The target is a nuclear transport factor 2 family protein.

Target sequence: MIKENDVVKWMEEFRNAWVNKDKDRVLSLFSETKNYYERPFKSATTKEEIQSYWNDIDNLTDITLDYEIYAIENDVACIHWVNKYTYQEKRYHLDGVFMIKFDEFKNCIEFRQWWFME

Starting nanobody, numbered sequentially along the chain: QVQLVESGGGSAQPGGSLRLSCAVSGSISNIEYMGWFRQAPGKQRELVARIDSDRDRTNYADSVKGRFTISRDNGWNTVYLQSNSLKPEDSAVYYCNVRLLIAPGGVFINYWGQGTQVTVSS

Here is the predicted structure of the unmutated complex.
């Protein structure tokens, strides 16, 4: 059974890796992921496909990610987040939800998200 | 790094046609959409047409509906703009654009080509 502390640990590693643009650390968090949905209807199922979403992260600066855990049901966590970053001197603000399914070893096996840009 | 190279611009008579092409460096799996924008002297850059990776849904500016058609090859290596029934008002620099989705959660970045001039005689 996934506990709140397990989810917080995973999310803190994700947040720190994202904020520091540590692509290798982000990709290690998804090492067991079978389905990665950057958007609905299309999942990345290989490490190379997942990596393609992270190749251009160095174009961003001043990244912040705030989150709160809304629910944990069995091995699925529902997480509300707010993401901000600067790109080409403009500040972007996004609000969204992650749905993360974990295995018995606390690895992310399915990653889903929905979001809107302000 | 993504690079976009436009071709197919030039001069046309009113009522004529041009086919613009945009070559994309490499295969890119994280495309949100590709499209064409244009900018005439003294005006803001405006959307002409785009094609989304989500079920190839298309969107056109009202000023070109029924005259212009956007399409792509199977691999997203090339996007095309078939521009028919050209008018002097279509004269502009046409820019190819790709919008990529990057993680986490809806972070979009855009790449632009250098542009290709379309000139329709008045």
């Amino acid at each position: 059974m996934i506990k709140e502390n397990d989810v917080v640990k995973w999310m803190e590693e994700f947040r720190n890796a994202w904020v520091n643009k540590d692509k290798d650390r982000v990709l290690s968090l998804f090492s067991e992921t079978k389905n990665y949905y950057e958007r609905p209807f299309k999942s990345a199922t290989t490490k190379e496909e997942i990596q393609s979403y992270w190749n251009d992260i160095d174009n961003l600066t001043d990244i912040t990610l705030d989150y709160e855990i809304y629910a944990i049901e069995n091995d699925v966590a529902c997480i509300h987040w707010v993401n901000k970053y600067t790109y080409q001197e403009k500040r972007y603000h996004l609000d969204g939800v992650f749905m993360i399914k974990f295995d018995e070893f606390k690895n992310c096996i399915e990653f889903r998200q929905w979001w809107f840009m302000e | 790094q993504v690079q976009l190279v436009e071709s197919g611009g030039g001069s046309a008579q009113p009522g004529g046609s041009l086919r613009l092409s945009c070559a994309v460096s490499g295969s890119i799996s994280n495309i949100e959409y590709m499209g064409w924008f244009r900018q005439a002297p003294g005006k803001q850059r405006e959307l002409v047409a785009r094609i989304d990776s989500d079920r190839d849904r298309t969107n056109y500016a009202d000023s070109v509906k029924g005259r212009f058609t956007i399409s792509r090859d199977n691999g997203w290596n090339t996007v095309y703009l078939q521009s028919n029934s050209l008018k002097p008002e279509d004269s502009a620099v046409y820019y190819c654009n790709v919008r990529l989705l990057i993680a986490p959660g809806g972070v979009f970045i855009n790449y632009w080509g250098q542009g290709t001039q379309v000139t329709v005689s008045s």

All structures and changes in binding described here come from computation, not from measurement.

## Design 1: positions 107 to 109

Val107Ile, Phe108Thr and Ile109Glu alter a hydrophobic stretch of the binder's CDR3. The starting nanobody cannot be placed reliably on the target, so the original contacts are unknown. The design ranks lower and is dropped. Its placement is also uncertain, leaving no structural explanation.

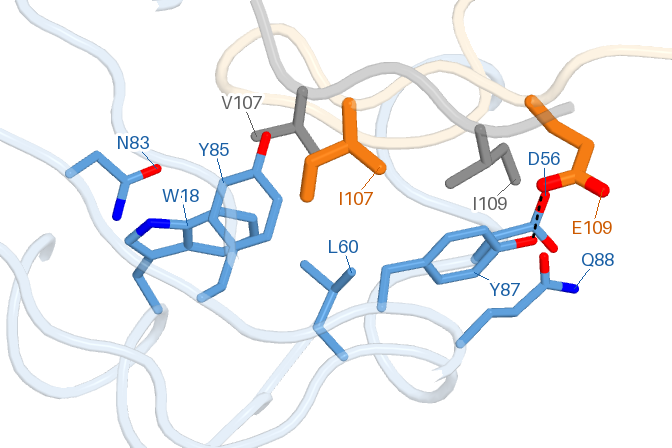
Val107Ile and Ile109Glu, with old side chains in gray, new ones in orange, and target residues including Leu60, Tyr85 and Tyr87 in blue. Here and below, any dashes link polar atoms that lie close in one sampled model; the description keeps to bonds found in a majority of the models.

## Design 2: positions 104 and 105

Pro104Val and Gly105Tyr replace a proline and glycine in CDR3 that have no dependable contacts. The predicted effect is negative, and the starting sequence stays. This pair often shapes a turn, but without a settled binding mode that explanation is a guess.

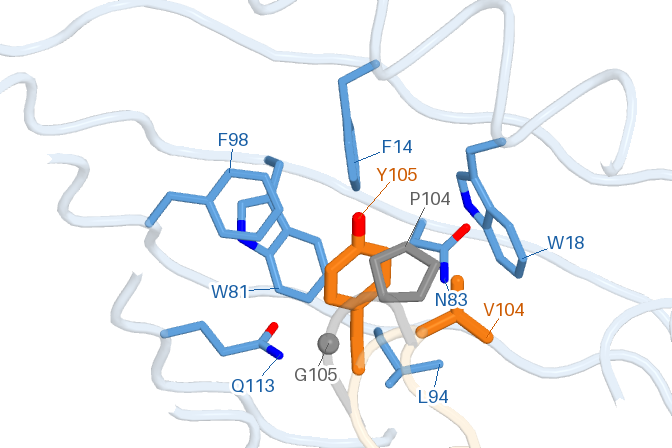
Pro104Val and Gly105Tyr with target Phe14, Trp18, Trp81 and Phe98.

## Design 3: position 30

Asn30Ser shortens a polar CDR1 residue whose partners are likewise unknown. Predicted binding is essentially unchanged. The nanobody still has no clear placement, and Asn30 is retained.

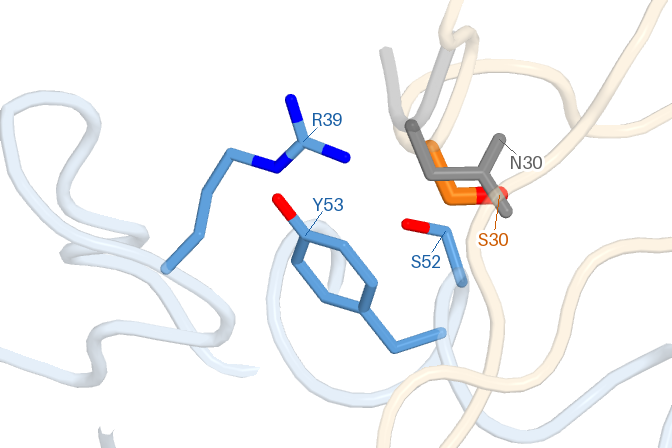
Asn30Ser with target Arg39, Ser52 and Tyr53.

## Design 4: position 29

Ser29Trp puts a large aromatic in place of a small CDR1 residue with no assignable contacts. The result is a large predicted gain, and this becomes the working design.

The complex now has a well-defined arrangement. Trp29 lies against target Lys42, Ser43, Ala44, Glu49 and Tyr53, hydrogen bonding to Glu49 and, through its backbone, to Lys42. The indole offers both a broad surface and a hydrogen bond donor, which probably lets it anchor the loop on this partly polar patch.

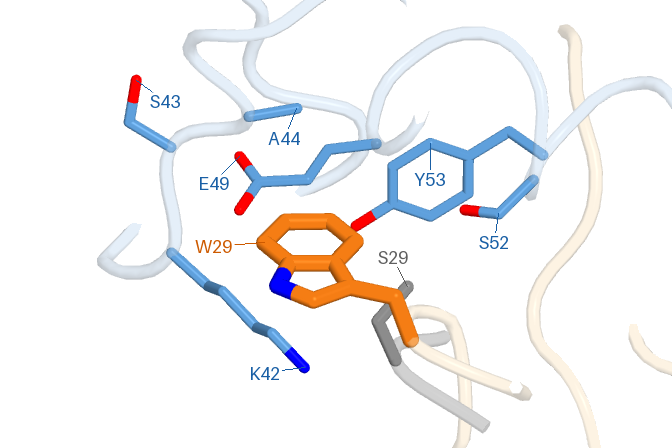
Ser29Trp with target Lys42, Ser43, Ala44, Glu49 and Tyr53.

## Design 5: positions 106 and 110

Gly106Ser and Asn110Ser change CDR3 residues whose backbones hydrogen bond to target Glu38 and Tyr87, respectively. The design ranks far lower and is set aside. It no longer docks convincingly, perhaps because the loop changes shape, though neither mutation can be singled out.

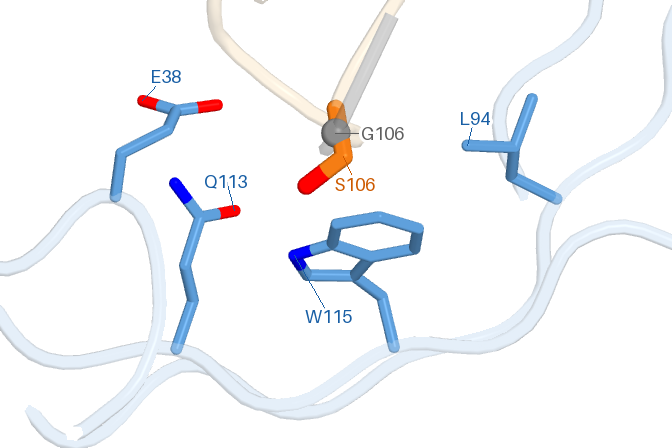
Gly106Ser with target Glu38, Leu94, Gln113 and Trp115.

## Design 6: positions 29 and 103

Trp29Arg replaces the indole lying against target Lys42, Glu49 and Tyr53. Ala103Leu enlarges a CDR3 residue that touches target Tyr53 and Trp54 and bonds backbone to backbone with Tyr53. Together they are predicted to impair binding severely, and neither is kept. The defined binding mode disappears. Loss of the aromatic anchor, crowding at position 103, or both could be responsible.

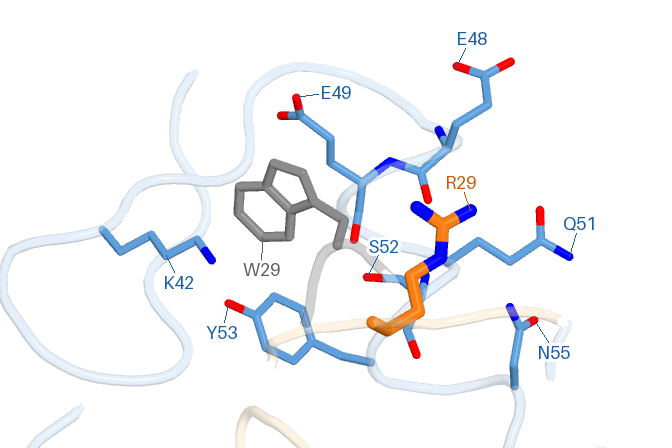
Trp29Arg overlaid on the earlier pose, with target Lys42, Glu49 and Tyr53.

## Design 7: positions 104 and 107

Pro104Met changes a residue that contacts target Phe14, Trp18 and Trp54, with a backbone bond to Asn83. Val107Leu extends one resting on target Leu60 and Tyr85. This design ranks higher, and both mutations enter the working design.

Met104 keeps the proline's contacts, reaches target Trp81 and Phe98, and adds a backbone bond to Glu38. Leu107 meets target Tyr85, Tyr87 and Tyr92. Elsewhere, binder Asn30 gains a backbone bond to target Ser52, while the losses include binder Gly105's bond to target Glu38. Flexible methionine plausibly fills the aromatic pocket better, although leucine may share the credit.

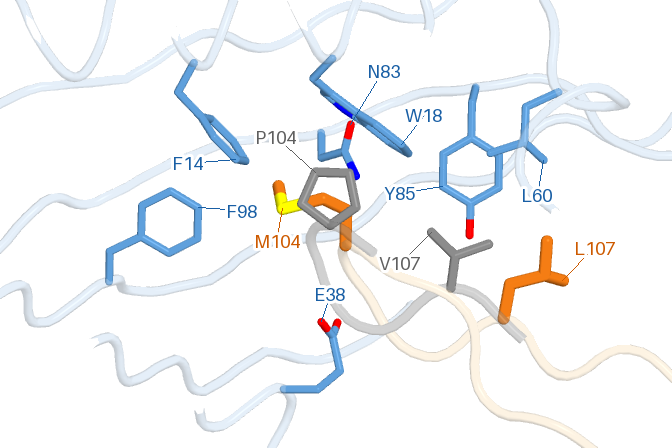
Pro104Met and Val107Leu with target Phe14, Trp18, Tyr85 and Phe98.

## Design 8: positions 31 and 54

Ile31Phe alters a CDR1 residue that only grazes target Lys42, and Asp54Ile a CDR2 residue with no stable partner. The pair is predicted to improve binding and is carried forward.

Ile54 nestles against target Phe41 and Lys42, while the binder's Phe31 backbone and Ser53 both hydrogen bond to that lysine. A hydrocarbon side chain probably suits the phenyl ring and the lysine's aliphatic stem better than aspartate does, but its contribution is not isolated.

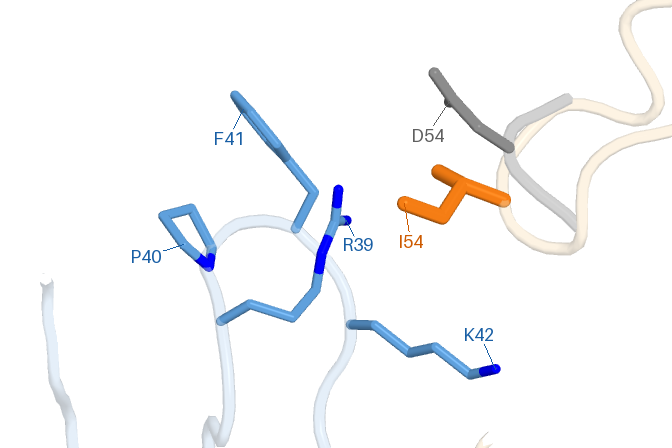
Asp54Ile with target Arg39, Pro40, Phe41 and Lys42.

## Design 9: positions 29 and 104

Trp29Ser and Met104Pro restore the starting residues at the target's Lys42 and Tyr53 patch and in its aromatic pocket. A large predicted loss follows, so the working design stands. Ser29 retains only the backbone bond to target Lys42 and contact with Glu49, while Pro104 misses target Phe14, Trp81 and Phe98. Reduced burial at these sites is the likely cost.

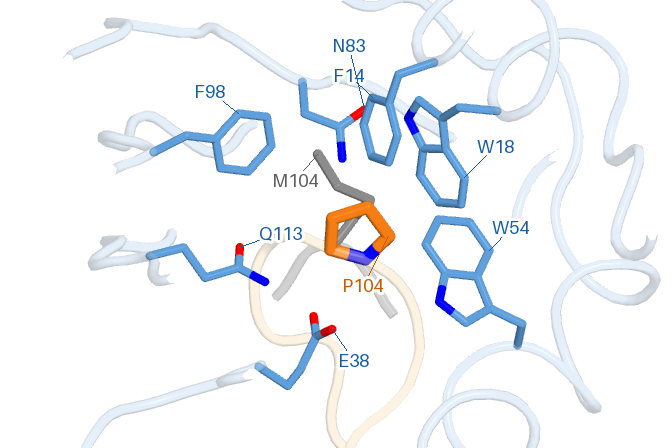
Met104Pro with target Phe14, Trp18, Trp54 and Phe98.

## Design 10: positions 53 and 104

Ser53Asp changes a CDR2 residue hydrogen bonded to target Lys42, and Met104Trp enlarges the occupant of the aromatic pocket. The design is predicted to bind much worse and is discarded.

Asp53 forms a salt bridge with target Lys42, and Trp104 reaches target Leu65 and Gln113. However, binder Phe31 loses its bond to target Lys42, binder Glu32 its salt bridge to target Arg39, and binder Ile54 its contact with target Phe41. The local additions seem to come at the expense of the wider fit.

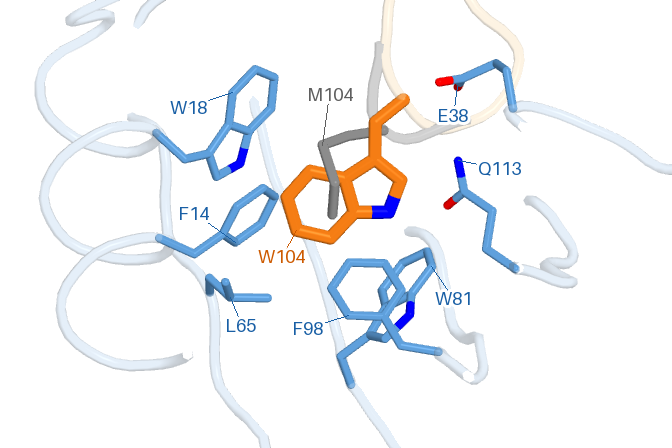
Met104Trp with target Trp18, Leu65, Trp81 and Gln113.

## Design 11: positions 32, 54 and 104

Glu32Asp shortens the salt-bridge partner of target Arg39, Ile54Asp replaces the residue on target Phe41 and Lys42, and Met104Pro changes the pocket residue. The combination ranks far lower and is not adopted. Asp32 keeps the salt bridge but not the packing, Asp54 has no lasting contact, and Pro104 again falls short of target Trp81 and Phe98. Lost packing at any of these sites could contribute.

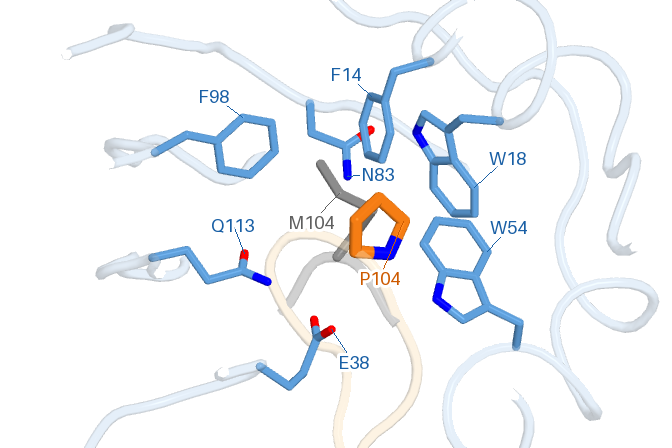
Met104Pro with target Trp18, Glu38, Asn83 and Phe98.

## Design 12: tyrosine at 106

Gly106Tyr adds a ring where the binder only brushes target Tyr85, Leu94, Trp115 and Met117. The predicted effect is negative, and glycine stays. Tyr106 lies on target Trp115 and Met117, but binder Met104 trades target Asn83 packing for Trp54, and binder Gly105 loses its regained bond to target Glu38. A side chain here may disturb how the loop sits.

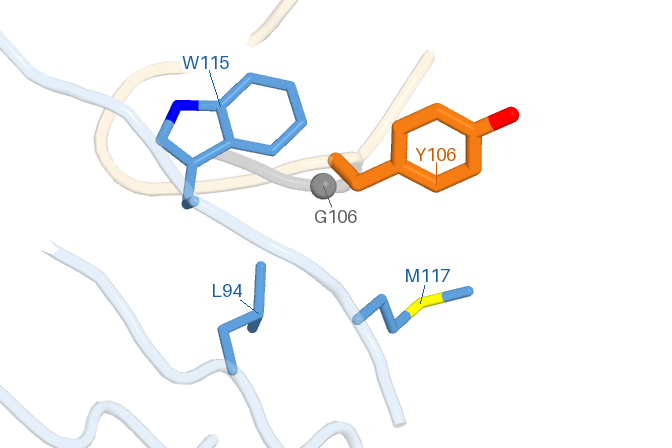
Gly106Tyr with target Leu94, Trp115 and Met117.

## Design 13: positions 27 and 30

Ser27Asp adds charge to a CDR1 residue lightly touching target Ser52 and Asn55. Asn30Tyr replaces one that hydrogen bonds to target Ser52 and rests against Tyr53. The predicted loss is large, and both are dropped.

The nanobody shifts, with Asp27 pairing with target Arg39 and Tyr30 meeting target Arg39 and Trp115. Binder Trp29 loses hold of target Lys42 and Ser43, suggesting that the new arrangement compromises the CDR1 anchor.

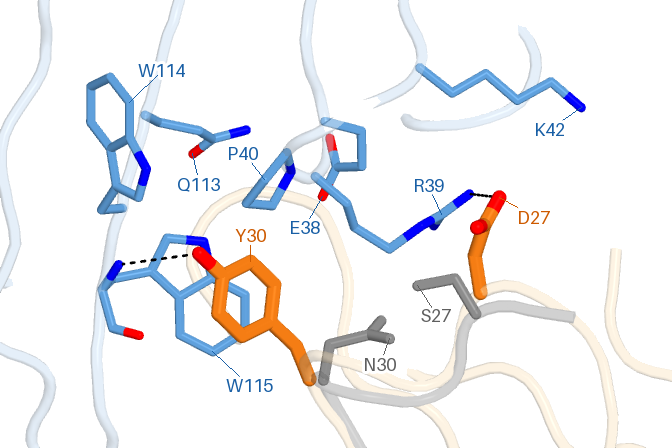
Ser27Asp and Asn30Tyr, with the earlier binder overlaid on the new pose, near target Arg39, Lys42 and Trp115.

## Design 14: positions 53, 104 and 106

Ser53Gly removes a hydroxyl bonded to target Lys42, Met104Phe puts a ring in the aromatic pocket, and Gly106Asn adds a side chain beside target Trp115. This design ranks far below the working design, which is retained.

Phe104 keeps methionine's partners and adds target Leu65, Asn106 touches target Trp115, and Gly53 disengages. Binder Trp29 also loses its bond to target Glu49. As with tryptophan at 104, a fuller pocket accompanies lost CDR1 contacts, though any of the mutations could be the cause.

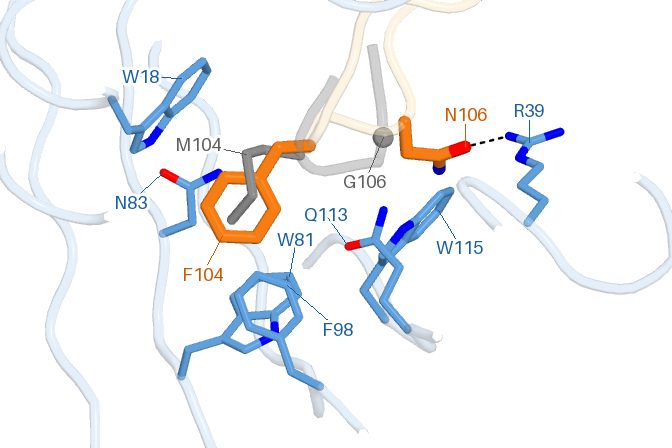
Met104Phe and Gly106Asn with target Trp18, Trp81, Phe98 and Trp115.

## Design 15: positions 100 and 105

Leu100His changes a CDR3 residue at the fringe of target Asp56, and Gly105Asn one whose backbone bonds to target Glu38 and Tyr85. Binding is predicted to be much worse, so neither is kept. His100 remains peripheral, while Asn105 touches target Leu94 but lacks those backbone bonds. Binder Trp29, Ser53 and Leu101 lose interactions too. The turn may need glycine, which would also fit design 2.

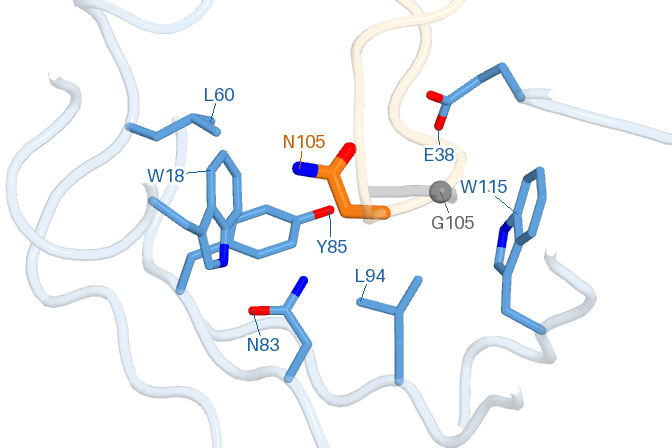
Gly105Asn with target Glu38, Tyr85 and Leu94.

## Design 16: position 111

Tyr111Asn replaces a CDR3 residue that hydrogen bonds to target Asp56. The design ranks about level, and tyrosine remains. Asn111 makes no persistent contact, so that bond appears to contribute little.

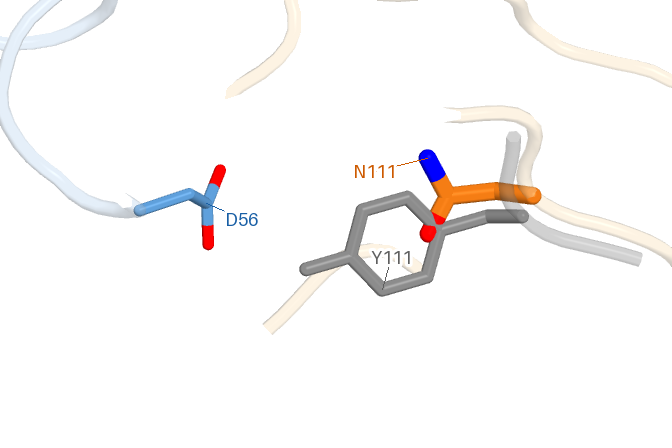
Tyr111Asn with target Asp56.

## Design 17: leucine at 106

Gly106Leu places an aliphatic side chain where glycine skims target Tyr85, Leu94, Trp115 and Met117. It is predicted to impair binding and is left out. Leu106 contacts target Trp115, and binder Gly105 again loses its bond to target Glu38. Since tyrosine behaves similarly, glycine's small size or backbone freedom probably matters more than extra packing.

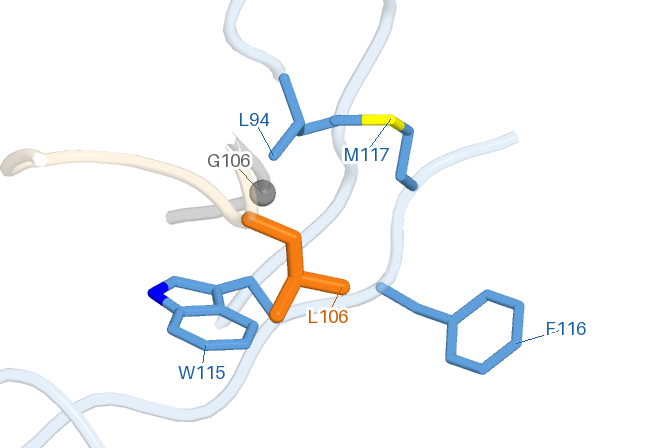
Gly106Leu with target Leu94, Trp115 and Met117.

## Design 18: positions 56, 99 and 108

Asp56Gly in CDR2 joins Arg99Asn and Phe108Tyr in CDR3, all at binder positions without consistent target contacts. They bring a predicted gain and pass into the working design.

Only Tyr108 engages directly, against target Trp115. Binder Ile54 also reaches target Arg39, and the binder's Leu107 backbone bonds to target Tyr85. These additions may explain the gain, but indirect effects of Gly56 or Asn99 remain possible. Binder Gly105 loses its bond to target Glu38 here too, so that bond alone is unlikely to explain the results at 106.

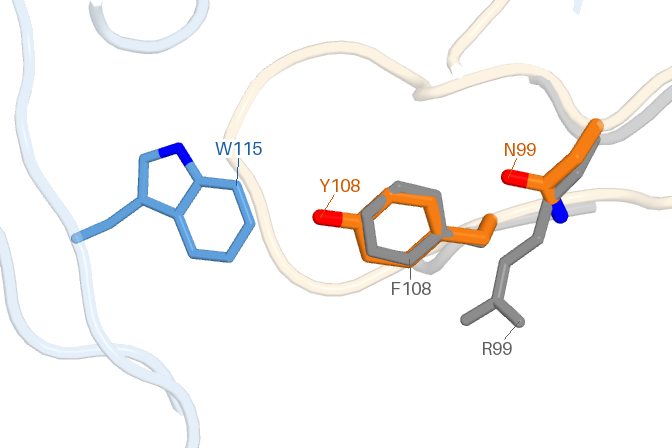
Phe108Tyr and Arg99Asn with target Trp115.

## Design 19: positions 102, 106 and 109

Ile102Leu and Ile109Val alter CDR3 residues lying on target Asp56 and Tyr87, respectively, and Gly106Val replaces the glycine near target Leu94 and Trp115. The predicted effect is strongly negative, and none is adopted.

Leu102 keeps its contact, Val109 loses its own, and Val106 faces target Trp18, Leu60 and Tyr85. Hydrogen bonds from binder Asn30 and Ser53 are lost as well. A rearranged loop would fit the other results at 106, although valine's effect is not isolated.

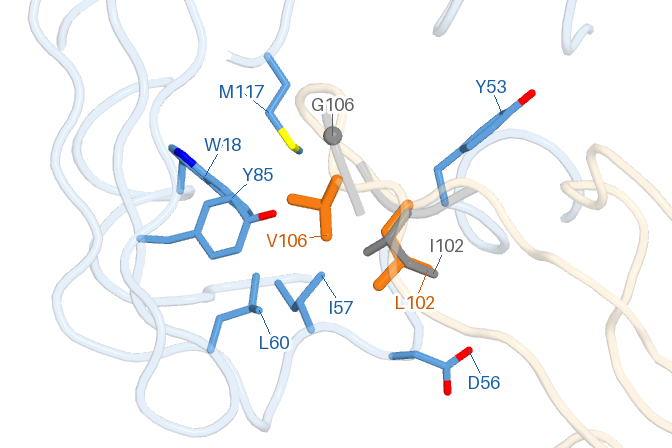
Gly106Val and Ile102Leu with target Trp18, Asp56, Leu60 and Tyr85.

## What the predictions favor

Design 18 is the best overall and ranks far higher than the start. It carries Ser29Trp, Ile31Phe, Asp54Ile, Asp56Gly, Arg99Asn, Pro104Met, Val107Leu and Phe108Tyr.

Final sequence: QVQLVESGGGSAQPGGSLRLSCAVSGSIWNFEYMGWFRQAPGKQRELVARIDSIRGRTNYADSVKGRFTISRDNGWNTVYLQSNSLKPEDSAVYYCNVNLLIAMGGLYINYWGQGTQVTVSS

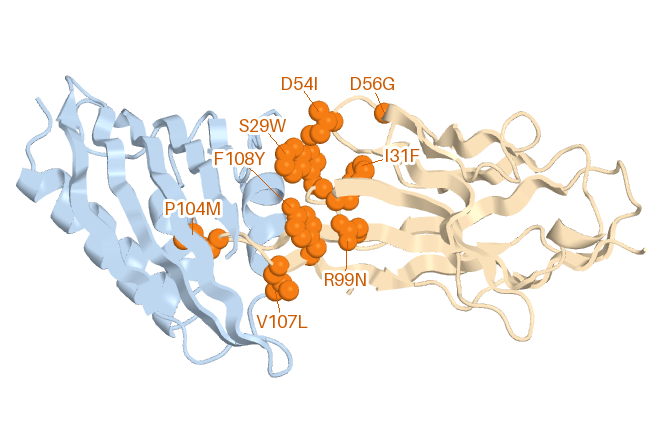
The final complex, with the target in pale blue, the binder in pale orange and mutated side chains as orange spheres.

The predictions favor a binder anchored through both CDR1 and CDR3. Tryptophan at 29, against target Lys42, Glu49 and Tyr53, has the clearest support because its gain comes from a single mutation. At 104 they favor flexible, hydrophobic methionine in the target pocket lined by Phe14, Trp18, Trp54, Trp81 and Phe98. Designs with proline, phenylalanine or tryptophan there rank lower, though always alongside other mutations.

Around these anchors, the favored binder has polar Asn30 bonding to target Ser52, acidic Glu32 pairing with target Arg39, and the Ser53 hydroxyl bonding to target Lys42. Hydrophobic Ile54 covers target Phe41, Leu107 and Ile109 meet target Tyr87, and Leu101 and Tyr108 meet target Trp115. These preferences rest on modelled contacts and combined mutations.

The predictions also favor keeping the binder's Ala103, Gly105 and especially Gly106 small. They argue against added bulk in this turn, and against new contacts that cost CDR1 its hold on the target.